The target was a pyridoxamine 5'-phosphate oxidase N-terminal domain-containing protein from a Chloroflexota bacterium.

Target sequence, possibly a single domain: MAANGILLLGTIRADGWPRISPCETYVVDGELLLGMMWQSKKALDLLRDPRITIATVQVDREPKVGDLKLYGSVADVPEPDRRQAYSDVLNAAISWRPKEPYHLFSVDVERAGFISFGDDKKLLRWSVERGVEVLRHPDAAGEG

Starting binder sequence: GRRNFSSLADLKRYFAEYLKEHEDELRKVLKEEGSEDAVIKKMMDLFHQFMEENGLEDLSDSFTATQFQRMMDEQYKQLFGQ

Structure prediction before any mutation:
Amino acid sequence: MAANGILLLGTIRADGWPRISPCETYVVDGELLLGMMWQSKKALDLLRDPRITIATVQVDREPKVGDLKLYGSVADVPEPDRRQAYSDVLNAAISWRPKEPYHLFSVDVERAGFISFGDDKKLLRWSVERGVEVLRHPDAAGEG
Amino acid sequence: GRRNFSSLADLKRYFAEYLKEHEDELRKVLKEEGSEDAVIKKMMDLFHQFMEENGLEDLSDSFTATQFQRMMDEQYKQLFGQ
């Protein structure tokens, strides 16, 4: 899982409305980590209700590189060594290290979906229970 | 709102003015805690307060952690780096 850069998060506001916001997202030692501005609204949402949806940013009508959706829950990452590992990955990526305080969460992915439309069309679903399932792509199934 | 925010540059300028209005409080934190990190933490609290006071609370999450922290560092240097 290699989500490097900016993804969109769906979090749950106290009033139950969804919040959609951008977030720096990196894979560090096999964990999907989310770094957030200290006391940002999305971080406060997640501290109250850890359920999260994560989506790649889609700006083209024909997303040849694909589109990924993840569903799961977050956990706080307080351990200094895990926070240092995040700092090292971030510095390698953008030549900058975060300073405390900031929120850092790991994502326990429960379900995922992926679809691509380019030369290698794919439709995949993943869950903890079933693993990767290859599904019939709508362009292949529906004749475009 | 109280201020006319037409750009990110405007927001940064007005936040700098807001920090100046709270300078005595920030200098007290620096004196009492003796660390840049404690002052920056207070500045982060003031940013959330600033955004709320200007009716922009729902837009504060448009900043990534990196953008936000770089802005805090810049604002600290502007206020204390002279």

All structures and binding outcomes described here were predicted by computer, and none was measured.

## Step 1: Binder positions 60 and 61

After Ser60Ala and Asp61Leu, predicted affinity was lower than for the starting design, which remained the reference. Binder Ser60 had only grazed the target. Asp61, however, had packed against target Ser40, Lys41 and Lys42, hydrogen-bonded to the backbone of both lysines and formed a salt bridge with Lys42. Leucine's side chain offers neither charge nor hydrogen bonds, making it the likelier culprit, although the variant could not be placed reliably on the target.

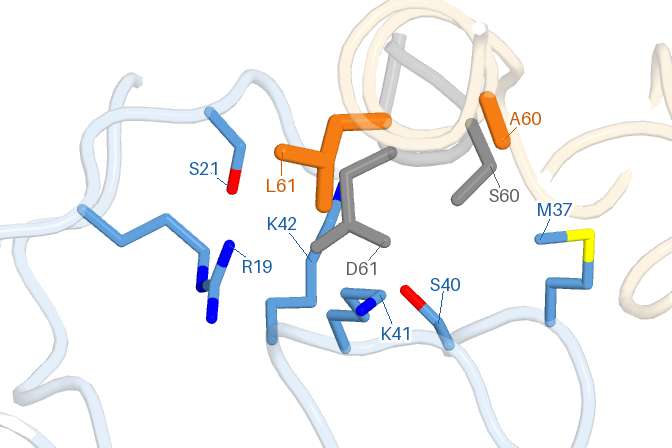
Asp61Leu and Ser60Ala near target Met37, Ser40, Lys41 and Lys42, with old side chains gray, new ones orange and target residues blue. The close-ups each come from a single predicted structure, whose polar contacts are dashed; only those that persist from model to model count as bonds in the text.

## Step 2: Binder positions 44 and 45

The complex bearing Met44Phe and Asp45Leu was predicted to be looser than the reference complex, and both replacements were dropped. Binder Met44 had rested on target Trp38 and Pro101, while Asp45 lay at the fringe of Trp38 and Gln39. A rigid ring may fit poorly where flexible methionine sat, but no dependable arrangement emerged to test that idea.

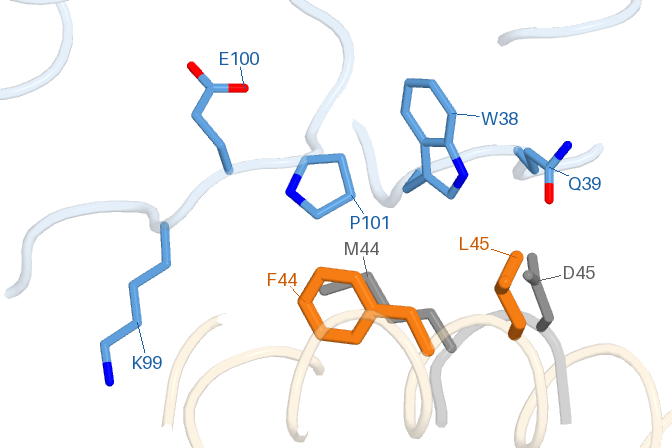
Met44Phe and Asp45Leu beside target Trp38, Gln39 and Pro101.

## Step 3: Binder positions 36 and 73

It seemed from the prediction that Glu36Ser and Asp73Tyr left affinity lower, so the reference stood. Both original binder residues had brushed target Lys99, and Asp73 also Trp96. Removing two acids near a lysine may have cost some attraction, but such faint contacts explained little, and the variant's position was uncertain.

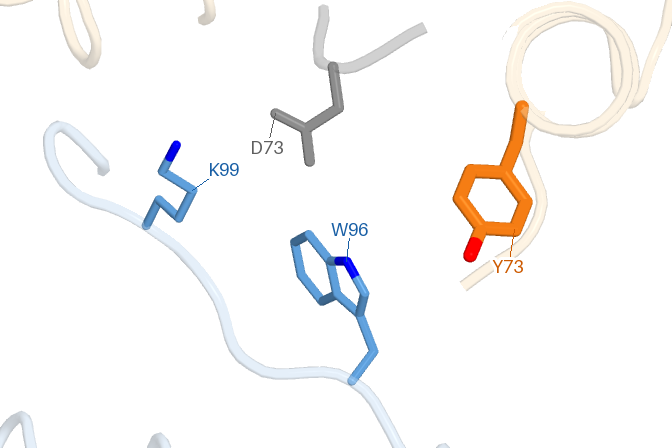
Asp73Tyr near target Trp96 and Lys99, with the variant laid onto the earlier design's pose.

## Step 4: Binder positions 65 and 73

In the computational screen, Ala65Leu with Asp73Glu was predicted to strengthen binding greatly, and this variant became the reference. In the binder's fourth helix, Ala65 had reached only target Met36, whereas leucine also covered Gly35 and Tyr102. Glu73, one carbon longer than aspartate, now lay against target Trp96 and hydrogen-bonded to it. Both replacements plausibly helped by spanning gaps, even though binder Met44 lost touch with target Pro101.

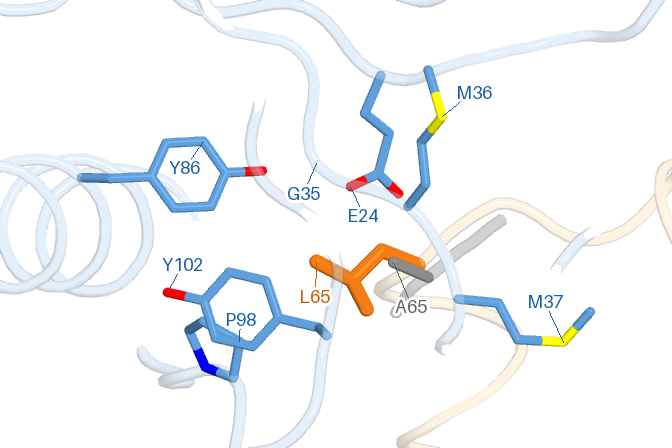
Ala65Leu among target Gly35, Met36 and Tyr102.

## Step 5: Binder positions 61 and 65

The Asp61Arg, Leu65Met variant showed reduced predicted binding and was set aside. Binder Met65 kept leucine's partners and added target Tyr86 and Pro98. Arg61, though, gave up aspartate's backbone hydrogen bonds and brought a positive charge close to target Lys41, a repulsion that may have outweighed the extra packing. Elsewhere, binder Glu73 gained a salt bridge to target Lys99, while His48 and Asp58 lost contacts.

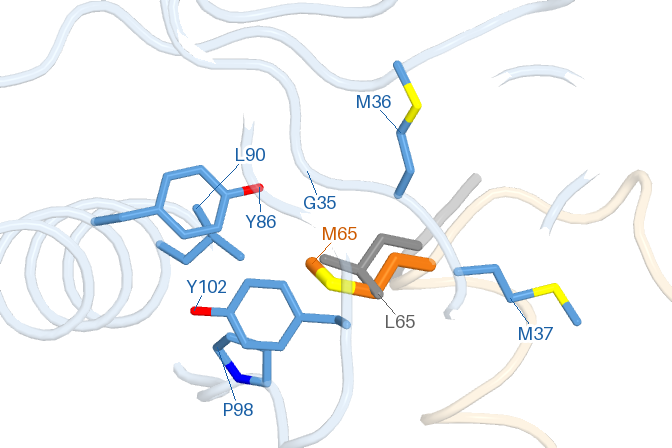
Leu65Met among target Gly35, Met36, Tyr86, Pro98 and Tyr102.

## Step 6: Binder positions 41 and 58

Note on Lys41Asp and Asp58Met: predicted binding went down, and neither was kept. Binder Lys41 had leaned on target Pro101, and binder Asp58 had formed a salt bridge with target Arg13. Neither new residue held a lasting contact. Aspartate was probably too short to stand in for lysine, and uncharged methionine could not pair with arginine.

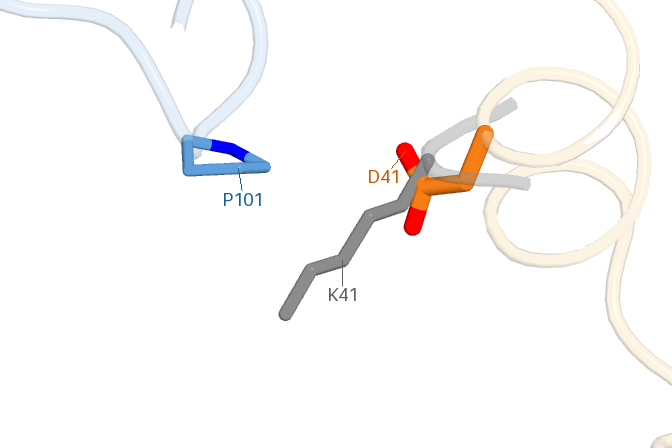
Binder Lys41Asp beside target Pro101.

## Step 7: Binder positions 37 and 61

After Asp37Ala and Asp61Tyr, computed affinity was lower, leaving the reference unchanged. Binder position 37 went from skimming target Lys99 to having no stable partner. Tyr61 lay against target Arg19, Ser21 and Lys41 and kept its own backbone's hydrogen bond to Lys42, but lost aspartate's side-chain bonds to the target backbone. The added surface apparently did not make up for that polar fit.

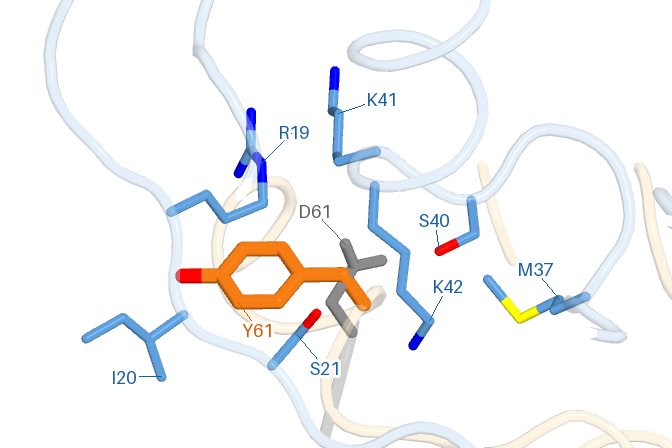
Asp61Tyr near target Arg19, Ser21, Lys41 and Lys42.

## Step 8: Binder positions 60 and 65

The complex bearing Ser60Ile and Leu65Ala was predicted to be far looser than the reference complex, and the pair was discarded. No trustworthy binding geometry was found. Binder Ser60 had hardly met target Met37 and Lys41, whereas Leu65 had covered Gly35, Met36 and Tyr102. Returning to alanine presumably emptied that hydrophobic spot, though this step alone could not clear the isoleucine.

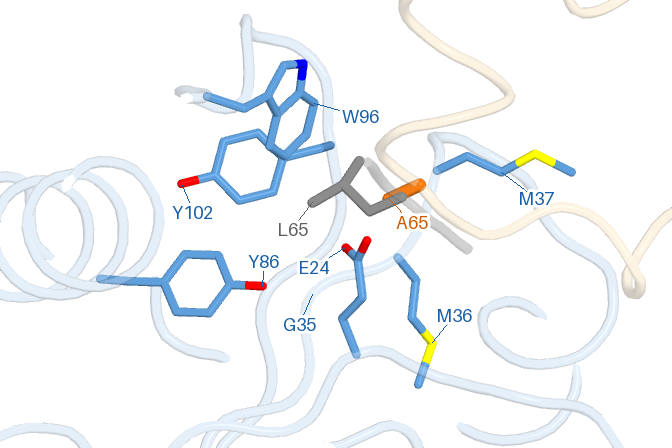
Leu65Ala near target Gly35, Met36 and Tyr102.

## Step 9: Binder positions 43 and 60

It seemed from the model that Met43Ile and Ser60Ile left affinity higher, and the variant became the reference. Binder Ile60 settled against target Met37, a suitable nonpolar partner, while position 43 made no lasting target contact before or after. Binder Asp37 and Glu73 both engaged target Lys99.

The gain came despite binder His48 losing its contacts with target Met37 and Trp38, and Asp58 its salt bridge to Arg13, so these appeared dispensable. Ile60's presence here also pointed to Leu65Ala as the main problem in step 8.

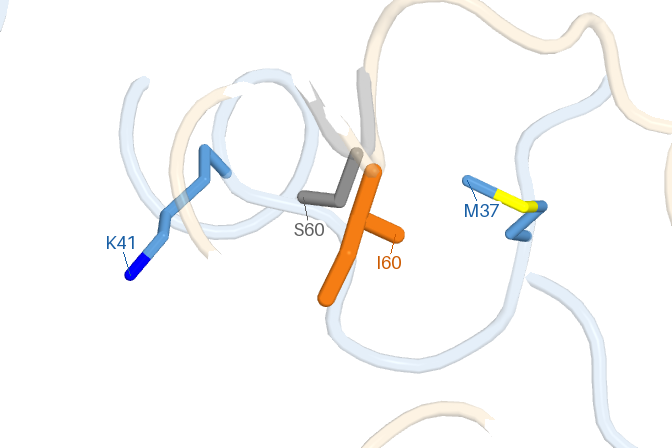
Ser60Ile beside target Met37 and Lys41.

## Step 10: Binder positions 6 and 78

In the screen, Ser6Thr with Gln78Leu was predicted to leave binding about the same, and the reference was retained. Neither binder position, one in a loop and one in the fourth helix, had a persistent target contact before or after, which fitted the outcome. Binder Glu73 stopped packing against target Trp96, with no evident cost.

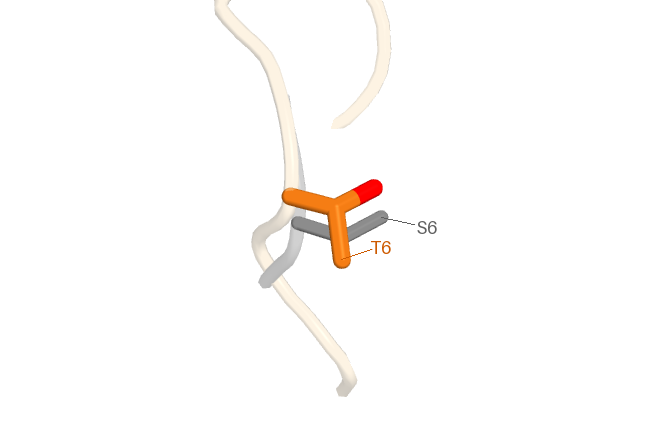
Ser6Thr, with no target residue close enough to be drawn.

## Step 11: Binder positions 37 and 73

The Asp37Gln, Glu73Trp variant showed improved predicted binding and became the reference. Both binder acids had formed salt bridges with target Lys99, and these disappeared along with Glu73's hydrogen bond to Trp96. Instead, Gln37 lay against target Glu100, and Trp73 against Trp96 and Lys99.

Along the binder's second helix, Ile40, Lys41 and Met44 gained packing on target Pro101, Trp38 and Met37, respectively, although Ile60 left Met37. Exposed salt bridges are often worth little in water, so broader packing may have been the better bargain. Neither replacement could be credited alone.

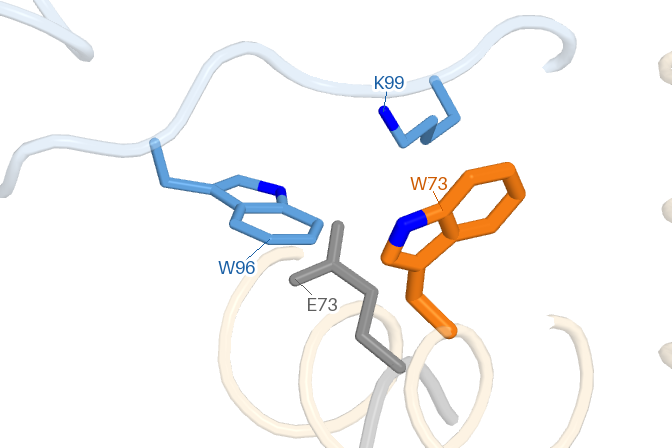
Glu73Trp against target Trp96 and Lys99.

## Step 12: Binder positions 44 and 69

Note on Met44Val and Gln69Asn: predicted binding fell sharply, so both were dropped. Binder Val44 still touched target Trp38 but no longer Met37. Asn69 kept glutamine's packing on target Trp96 and its hydrogen bond to the Lys99 backbone, but lost the hydrogen bond to Trp96 and the packing on Pro98 and Lys99. Binder Phe63 and Thr66 also shed contacts. Similar chemistry with shorter reach appeared insufficient.

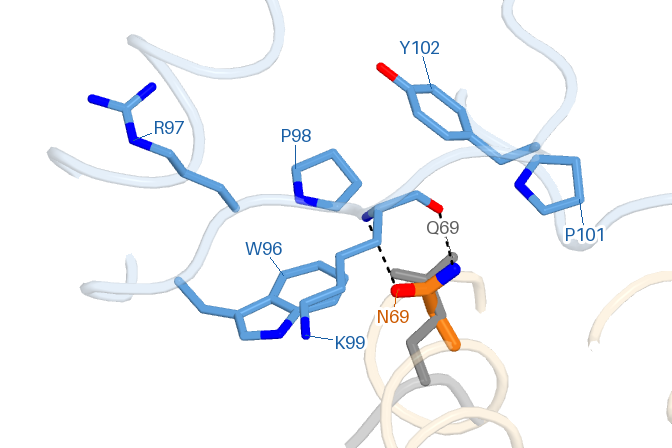
Gln69Asn beside target Trp96, Pro98 and Lys99.

## Step 13: Binder positions 40 and 61

After Ile40Val and Asp61Trp, predicted affinity was much lower, and the reference stood. Binder Ile40 had covered target Lys99 and Pro101, but the smaller valine held neither, and binder Gln37 and Lys41 lost their packing too. Trp61 touched target Ser40 and Lys41 without any of aspartate's hydrogen bonds or its salt bridge. Bulk again seemed a poor substitute for a small acid, though either replacement could have contributed.

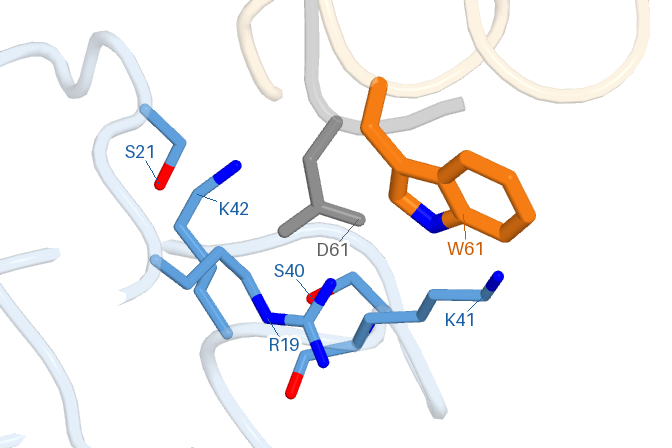
Asp61Trp near target Ser40, Lys41 and Lys42.

## Step 14: Binder positions 40 and 70

The complex bearing Ile40Glu and Arg70Leu was predicted to be much looser than the reference complex and was not carried forward. Binder Glu40 gained a salt bridge to target Lys99 but gave up Pro101, and binder Gln37 and Lys41 again came away. Leu70 still lay on target Trp96 but could not reproduce arginine's hydrogen bond to the Ile94 backbone. The new charge pair apparently did not repay these losses.

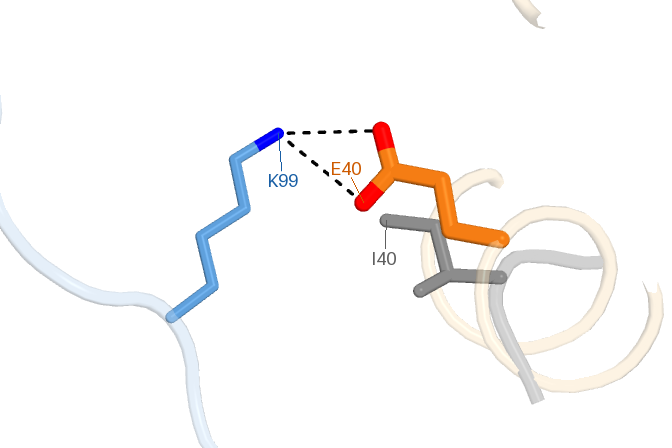
Ile40Glu beside target Lys99, with the old binder laid onto the new pose.

## Step 15: Binder positions 67 and 70

It seemed from the prediction that Gln67Ala and Arg70Lys left affinity far lower, so neither was adopted. Binder Gln67 had only skirted target Ile6 and Glu24, and alanine held no contact. Lys70 preserved the positive charge and the packing on target Trp96, yet missed the Ile94 backbone, while the binder's second helix lost packing. With step 14, this suggested that arginine's reach and hydrogen-bonding geometry mattered beyond its charge.

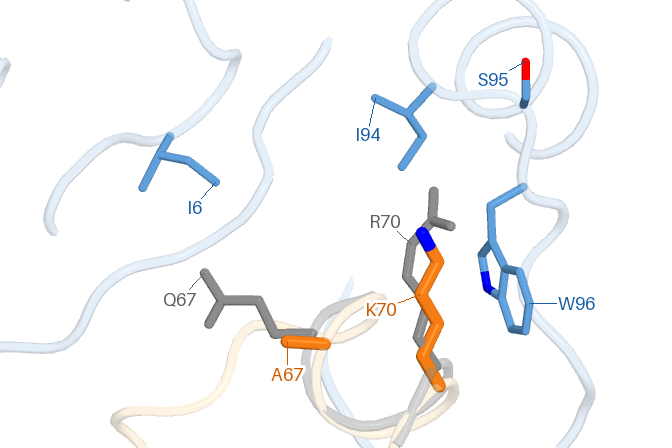
Arg70Lys and Gln67Ala near target Ile6, Ile94 and Trp96.

## Step 16: Binder positions 37 and 69

In the screen, Gln37Ile with Gln69Ile was predicted to weaken binding greatly, and the reference was kept. The variant had no convincing placement. Binder Gln37 had simply rested on target Glu100, whereas Gln69 had hydrogen-bonded to Trp96 and the Lys99 backbone. Isoleucine's side chain can form neither bond, so position 69 was the stronger suspect.

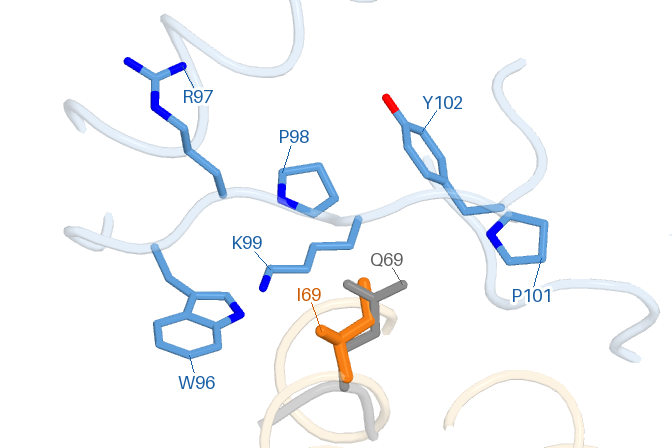
Gln69Ile near target Trp96, Pro98 and Lys99.

## Step 17: Binder positions 57 and 67

The Glu57Arg, Gln67Phe variant showed greatly reduced predicted binding and was discarded. Binder Glu57 had been at the margin of target Lys41, and Gln67 at that of Ile6 and Glu24. Charge repulsion or crowding by the ring was conceivable, but with the variant's placement unresolved, these light contacts did not explain so large a loss.

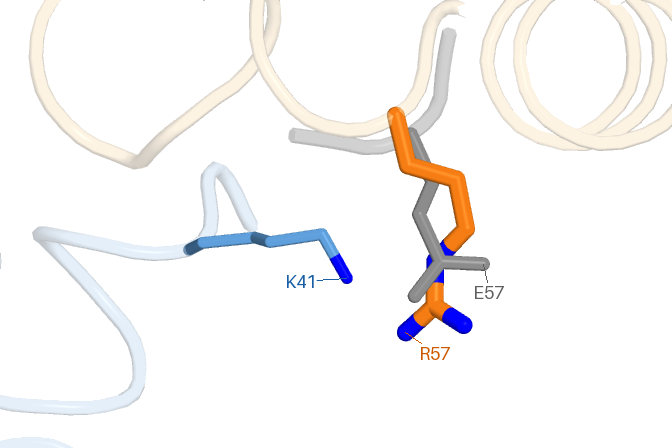
Glu57Arg near target Lys41, with the variant laid onto the earlier design's pose.

## Step 18: Binder positions 37 and 69

Note on Gln37Glu and Gln69Gly: predicted binding went down steeply, and the reference stayed. Binder Glu37 lost contact with target Glu100, possibly through like-charge repulsion. Gly69, which has no side chain and tends to destabilize helices, kept only a faint touch on target Trp96. As in step 12, binder Phe63 left target Met37 and Thr66 lost packing on Glu24 and Leu90, suggesting that Gln69 helped seat its neighbors.

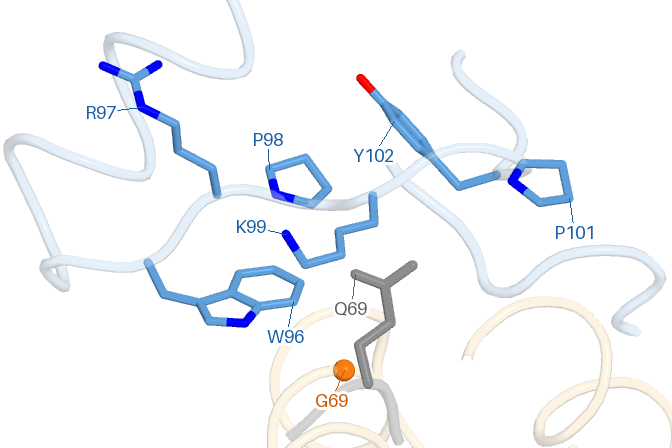
Gln69Gly near target Trp96, Pro98 and Lys99.

## The final design and the target's preferences

The best design overall came from step 11. It differed from the start by Asp37Gln, Met43Ile, Ser60Ile, Ala65Leu and Asp73Trp, had a confidently modelled interface and was predicted to bind far better.

Final binder sequence: GRRNFSSLADLKRYFAEYLKEHEDELRKVLKEEGSEQAVIKKIMDLFHQFMEENGLEDLIDSFTLTQFQRMMWEQYKQLFGQ

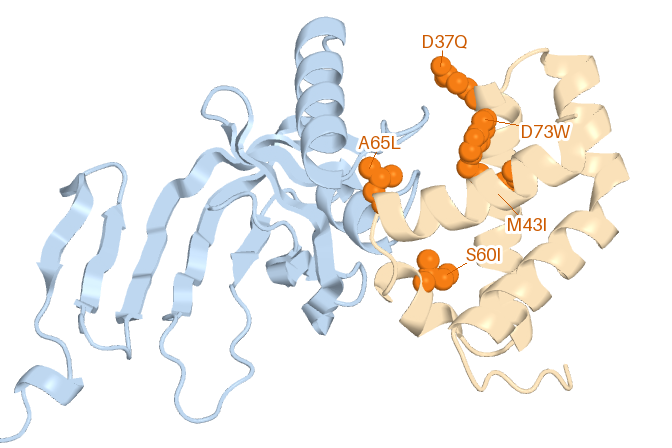
The whole final complex, with the target pale blue, the binder pale orange and side chains that differ from the start as orange spheres.

The predictions favored a few well-placed polar residues on the binder: a small acid at 61 for target Lys41 and Lys42, glutamine at 69 for Trp96 and the Lys99 backbone, and arginine at 70 for the Ile94 backbone. Binder Thr64 and Thr66 hydrogen-bonded to target Glu24, and His48 to the Gln39 backbone, but these were never varied.

Around them, the predictions favored hydrophobic packing: leucine at 65 against target Gly35, Met36 and Tyr102, tryptophan at 73 against Trp96 and Lys99, isoleucine at 40 against Lys99 and Pro101, and methionine at 44 against Met37 and Trp38. Binder Phe63 and Phe68 also covered target Met37, while Lys41 lay on Trp38 and Pro101, and neutral Gln37 on Glu100.

Because replacements always came in pairs, each preference remained an inference. The predictions argued against shortening the side chains at 40, 44, 65, 69 or 70, against hydrophobic, bulky or positive residues at 61, and against giving up close packing for a salt bridge to target Lys99.